# Design review: a minibinder against a Dikarya rhodanese domain-containing protein

Target, a rhodanese domain-containing protein from Dikarya: MANVSDLKYITVATLREWLKKGKSASNDKFAIVDVRDSDYAGGHIKGCLHFPSGNFYNSLSELKDTLVQRNARDVVIHCAMSQSRAPKAALTFMKETAGLEHPFRVWVLKGGFTKWVMEYGEDSEVTEDYDRRFWDDDY

Starting minibinder: MSAYVRRFYNNLVKAFKKVFPEFSDKELFNILVKIDEILGGFGGYLYLTEIMKEYASEETYQEFERVFGKY

Predicted structure:
Amino acid sequence: MANVSDLKYITVATLREWLKKGKSASNDKFAIVDVRDSDYAGGHIKGCLHFPSGNFYNSLSELKDTLVQRNARDVVIHCAMSQSRAPKAALTFMKETAGLEHPFRVWVLKGGFTKWVMEYGEDSEVTEDYDRRFWDDDY
Amino acid sequence: MSAYVRRFYNNLVKAFKKVFPEFSDKELFNILVKIDEILGGFGGYLYLTEIMKEYASEETYQEFERVFGKY
């Protein structure tokens, strides 16, 4: 049974390299899953799938089918800060996909989108729909 | 630090202040930021949750979970 100690983390720098290369460290296809809810704003990582955490369990069949269709072996899950929602989503995903014919390597993006946008928000090759005003301290 | 991230820590301070009233809000803020910098992506969530489970009243723990679950 998957538990918190089984969680693996990936840095924003490593994920950016995967995006640039078009493949994971294992030379596999990968997918990025953004589980932000109403806070899905201010931009998002290029090509991410949006599966809000508030309905994540009910969406697992759709997510799994999408990942299988894309032949994604690495799944990077994140929320705004990857402190609560993304770790919980990753554990749920691992538990509900254990023993399937299509195995997955599951990663939590360290620091979440707030870390990503701080480093790469203005890089339109890896970040979509960036809105600087959303992230300014005045908001 | 972005306003979003600042709000995250300020909300955690409110919960931790109920458990550690002897620390000022500023002290707790700086402590939580530092703990998260050290432990964040390597299990920071786990340690923060265990602290609140062990030391907080049930009511305080539930408020922490309600707030923390947004992040």

All structures and binding effects described here are model predictions, not experimental findings.

## The binder's helices and C-terminus

The first variant, F42R/E65Y/K70F, was predicted to bind worse than the starting design, which remained the baseline. It traded an aromatic residue for a charged one in helix 3 and did the reverse at both helix 4 positions. Neither design could be placed reliably on the target, so contacts offered no explanation.

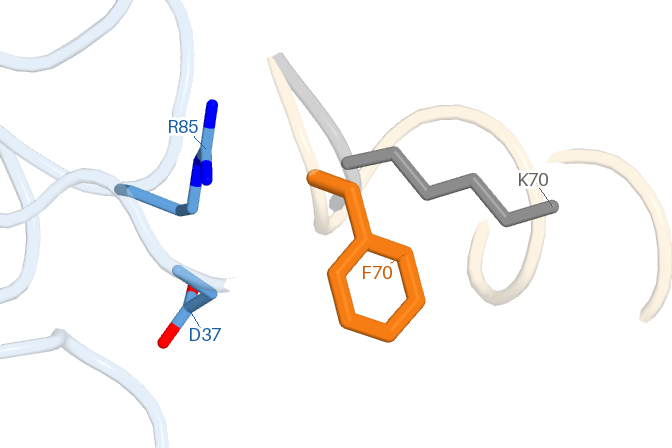
K70F near target D37 and R85, with the old side chain in gray, the new one in orange and target residues in blue. Each close-up shows one of several predicted models, with close polar atoms joined by dashes; only those that persist from model to model count as bonds in the text.

D36G/Y45T/Y71W was expected to reduce affinity. It removed a helix 2 side chain, shortened one in helix 3 and enlarged the C-terminal ring. The binding mode was still uncertain, leaving the cause unknown.

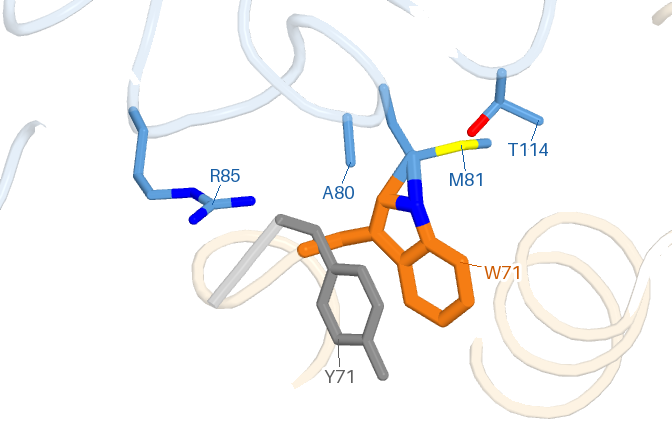
Y71W near target A80, M81, R85 and T114.

With Y4F/F68K, predicted affinity decreased. Helix 1 lost a hydroxyl and helix 4 exchanged a ring for a charge, but without a dependable complex neither edit could be singled out.

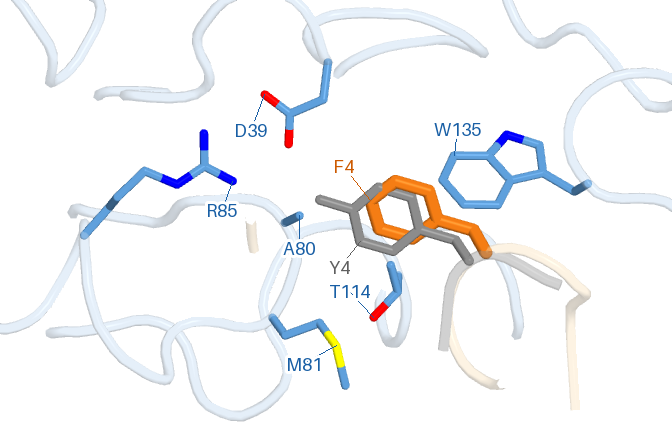
Y4F near target D39, A80, M81, R85, T114 and W135.

## The N-terminal segment and the target's 81–85 stretch

A3S was expected to be a much stronger binder and became the baseline. The design now had a well-defined position on the target, with the new helix 1 serine hydrogen bonding to the backbone of target W135. A small hydroxyl suits an exposed peptide group, and it may have helped settle this arrangement.

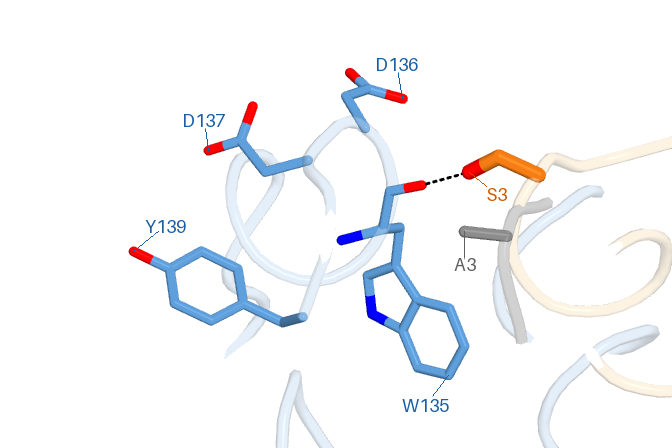
A3S near target W135, D136, D137 and Y139.

F23L/G41D was predicted to be strongly deleterious. Binder F23, in a loop, had made no lasting target contact, while G41 in helix 3 had only grazed target S82 and Q83. The variant had no reliable placement. Altered internal packing or the added charge could have been responsible.

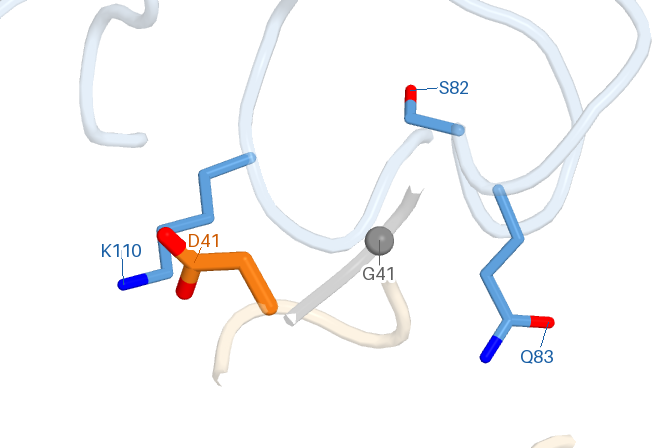
G41D laid onto the earlier design's pose, near target S82, Q83 and K110.

Predicted affinity increased with S2L/G69D, and both edits were carried forward. In the N-terminal loop, S2 had just brushed target M118, whereas leucine rested against target T114 and W135. Binder S3 and Y4 gained main-chain hydrogen bonds with the W135 backbone and S3 settled against target D136, although binder V5 lost contact with target M81. Position 69 in helix 4 kept its backbone hydrogen bond to target R85. Added nonpolar contact from leucine was a plausible explanation, but the edits were not separated.

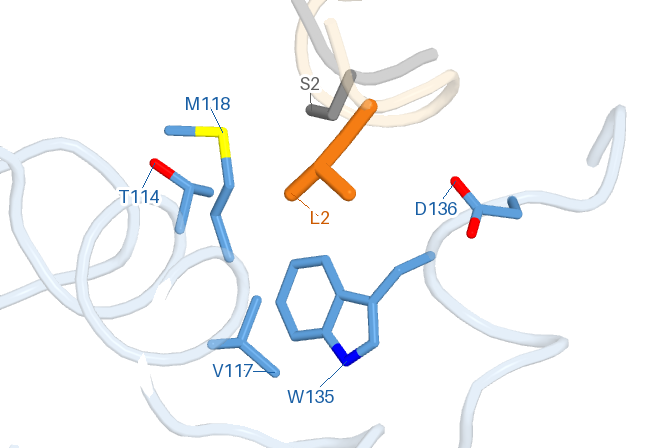
S2L near target T114, V117, M118, W135 and D136.

Y4R/Y71H was predicted to bind much worse. Binder Y4 had lain against target T114, F134 and W135. At the other end of the chain, Y71 had covered target M81 and used its backbone to hydrogen bond with target A80, M81 and R85. No dependable complex remained, perhaps because arginine and histidine were too polar to replace these rings.

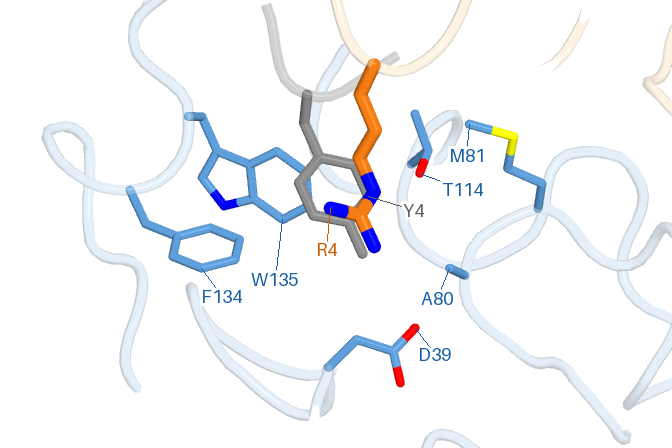
Y4R near target D39, A80, M81, T114, F134 and W135.

## Around target Q83

D36K/G41D/G44F was expected to enhance affinity and was adopted as the baseline. In helix 2, K36 kept the hydrogen bond that aspartate had made to target Q83 and also leaned against that residue. In helix 3, D41 replaced glycine's glancing contacts with packing against Q83 and a hydrogen bond to the target G111 backbone. F44 reached Q83 from a position that had made no lasting contact.

Elsewhere, binder Y4 gained contact with target A80 and V5 regained target M81, while F42 left target K88 and Y71 lost its bonds to A80 and R85. Enclosing Q83 probably outweighed those losses, though no single edit could be credited. G41D had also been part of F23L/G41D, so that earlier result may have reflected F23L or the different surrounding sequence.

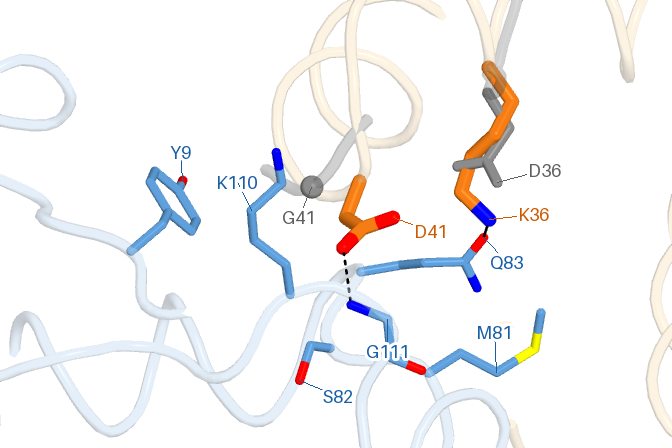
G41D and D36K near target Y9, M81, S82, Q83, K110 and G111.

For D41L, predicted affinity decreased sharply, and the binder could no longer be placed with confidence. Leucine is branched like aspartate but cannot accept the hydrogen bond from the target G111 backbone. This isolated edit suggested that a side chain here needed a polar tip, and that filling the space was not enough.

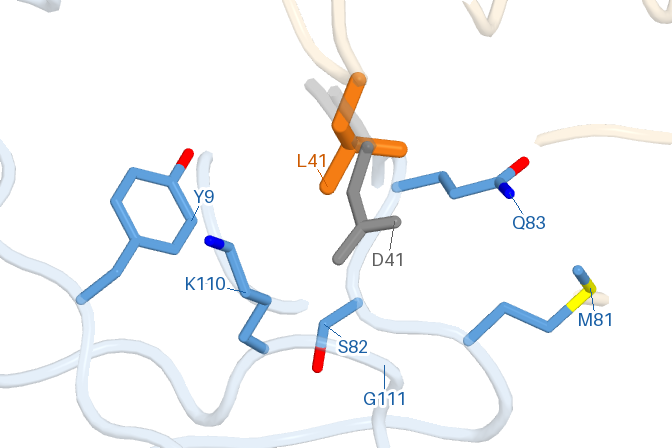
D41L near target Y9, M81, S82, Q83, K110 and G111.

L2S/D41G/D69S was expected to be a weaker binder. S2 still met target M118 but lost T114, and G41 gave up the target G111 bond and only skimmed Q83. S69 preserved the backbone bond to target R85. Binder S3 also lost its main-chain bond with target W135 and its contact with D136, and Y4 left target F134. The smaller residues at 2 and 41 seemed likelier causes than the edit at 69.

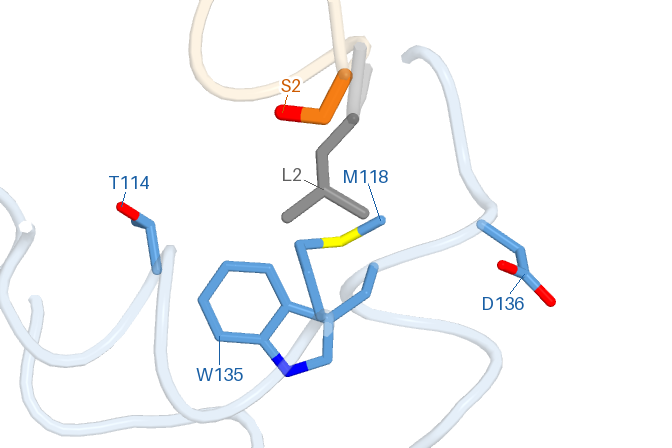
L2S near target T114, M118, W135 and D136.

F8H was predicted to bind worse. Like phenylalanine, the helix 1 histidine lay against target M81 and Q83, and it added a hydrogen bond to Q83. Binder Y45 also reached Q83, but Y4 lost target A80 and L46 lost target V4. The new bond apparently did not compensate for putting a smaller, more polar ring beside a methionine.

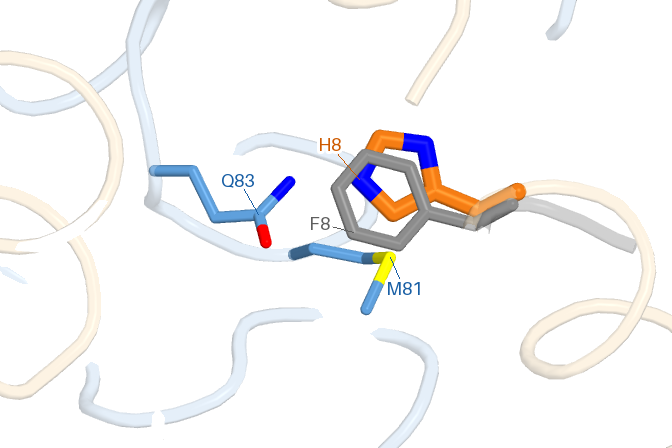
F8H near target M81 and Q83.

K36R/F42P/K70Q was expected to reduce affinity substantially. Binder F42 had covered a hydrophobic patch formed by target V4, L7, P87 and L91, whereas proline reached only target V4 and Y9 and may have distorted helix 3. R36 lacked lysine's hydrogen bond to target Q83, and D41 traded its target G111 bond for one to Q83. Q70 gained a backbone bond to target R85, and binder S3 and Y4 found new polar partners. These gains evidently did not make up for the disruption.

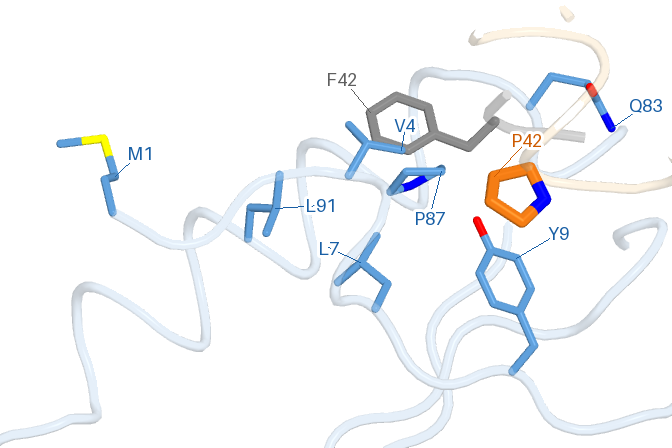
F42P near target M1, V4, L7, Y9, Q83, P87 and L91.

## Target W135, the hydrophobic patch and the binder's C-terminus

S3A was predicted to be neutral, and the baseline kept serine. Alanine retained the main-chain bond with target W135 and the contact with D136, while binder R7 gained a bond to the target D137 backbone. The hydroxyl had mattered greatly in the starting sequence but now appeared dispensable, perhaps because later edits held this segment in place.

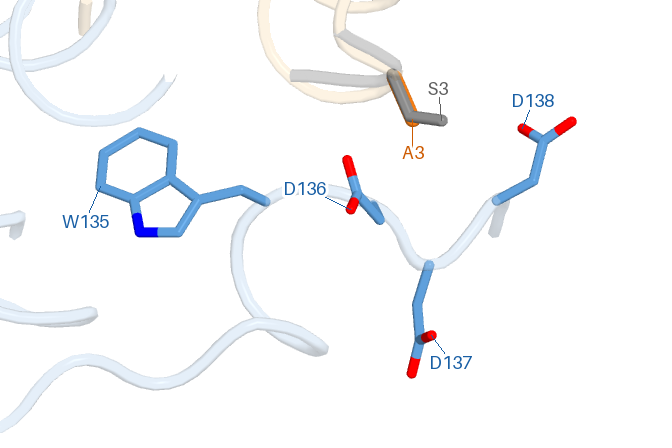
S3A near target W135, D136, D137 and D138.

L2I/F42K/Y45W was expected to be a far weaker binder, with no trustworthy placement. Binder L2 had contacted target T114 and M118, and Y45 in helix 3 had lain against target S84 and K88 while hydrogen bonding to K88. Tryptophan removed that tyrosine's hydroxyl, and K42 put a charge where a ring had covered the hydrophobic patch. The charge was the most obvious mismatch, though it was not tested alone.

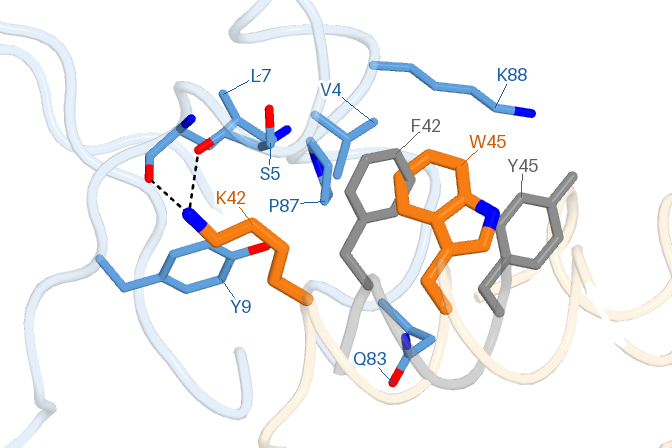
F42K and Y45W near target V4, S5, L7, Y9, Q83, P87 and K88.

Predicted affinity decreased steeply with L46D/Y71V, and the binding mode became uncertain. Binder L46 in helix 3 had rested on target V4, a poor partner for a carboxylate. Y71 had lain against target M81 and bonded to its backbone. Valine could in principle make the same bond but offered much less surface, so either edit may have contributed.

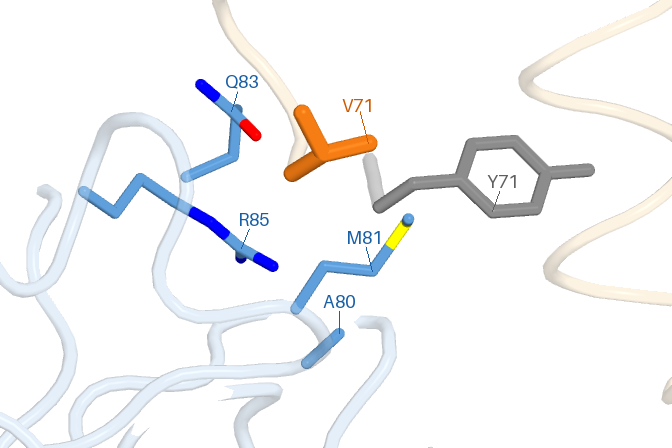
Y71V near target A80, M81, Q83 and R85.

F8Q/F42T/F44K was predicted to be highly deleterious. It removed the binder rings that had met target M81 and Q83 at position 8, the hydrophobic patch at 42 and Q83 at 44. No convincing complex was found, consistent with polar residues being poor substitutes for so much aromatic surface.

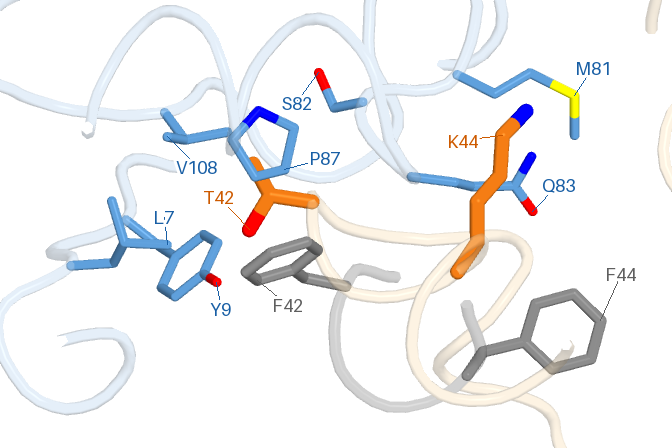
F42T and F44K laid onto the earlier design's pose, near target L7, Y9, M81, S82, Q83, P87 and V108.

## The flanks of target M81 and Q83

K36H/S57T/T60I was predicted to bind worse. Histidine kept the hydrogen bond to target Q83 but lost the packing that lysine's long chain had supplied. Binder positions 57, in a loop, and 60, in helix 4, made no sustained target contact before or after. The lost packing was the visible explanation, although indirect effects on the fold remained possible.

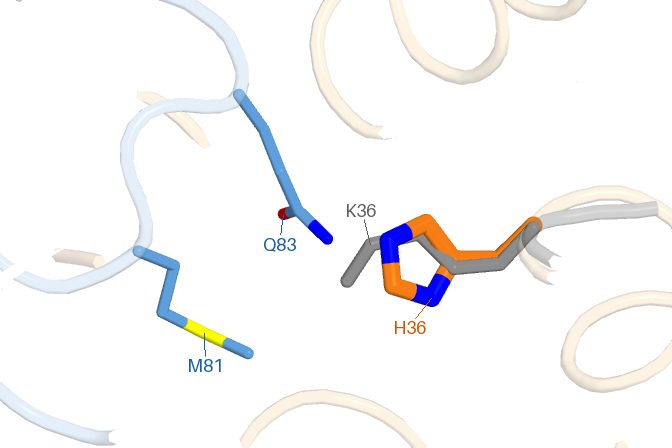
K36H near target M81 and Q83.

F68Y was expected to reduce affinity markedly. The helix 4 ring still lay against target Q83 and S84, its backbone gained a bond to target R85, and binder F42 picked up S84. However, binder D41 lost its target G111 bond and L46 lost target V4. The extra hydroxyl may have displaced helix 3, though the contacts only partly explained so large an effect.

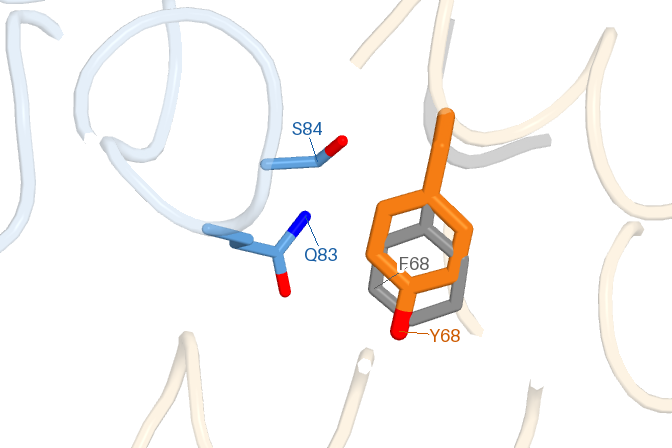
F68Y near target Q83 and S84.

V5E/L28I was predicted to bind far worse. In helix 1, glutamate still met target M81, as valine had, and position 28 in helix 2 stayed out of the interface. Binder F42 regained target K88, but S3 and Y4 lost their main-chain bonds with target W135, and S3 left D136. A charge beside methionine may have shifted the N-terminal segment, although a contribution from L28I could not be excluded.

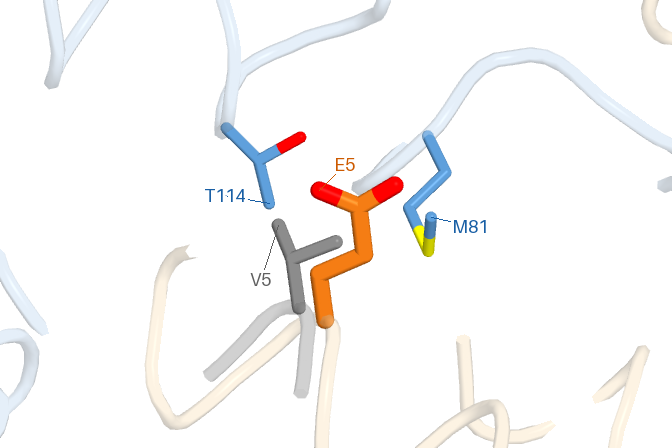
V5E near target M81 and T114.

## What this target wants from a binder

The best design carried S2L/A3S/D36K/G41D/G44F/G69D. It had a confidently modelled interface and was expected to be a much stronger binder than the start.

Final sequence: MLSYVRRFYNNLVKAFKKVFPEFSDKELFNILVKIKEILGDFGFYLYLTEIMKEYASEETYQEFERVFDKY

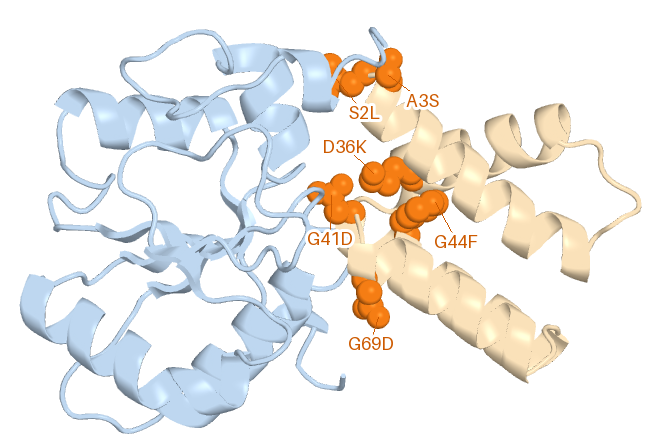
The final complex, with the target in pale blue, the binder in pale orange and side chains that differ from the start as orange spheres.

The predictions favored surrounding target M81 and Q83 with binder V5, F8, F44, F68 and Y71, together with a long lysine at 36 and a hydrogen-bond-accepting aspartate at 41. On the target's V4, L7, P87 and L91 patch they favored nonpolar coverage by binder F42 and L46, with Y45 reaching target K88.

At the binder's N-terminus, the favored arrangement had L2 against target T114 and M118, a small residue at 3, and Y4 against target F134 and W135. Positions 3 and 4 bonded to the W135 backbone, and binder R7 formed a salt bridge with target D137. Binder position 69 bonded to target R85 through its backbone, with no clear side-chain preference.

The clearest edits to avoid were F8H, D41L and F68Y, each predicted to be deleterious alone. Combined edits also argued, less decisively, against charges at binder positions 4, 5 and 46 and against replacing the rings at 42, 44 and 71. Overall, the predictions favored preserving nonpolar packing and the bonds to the target backbone over adding hydrogen bonds at their expense.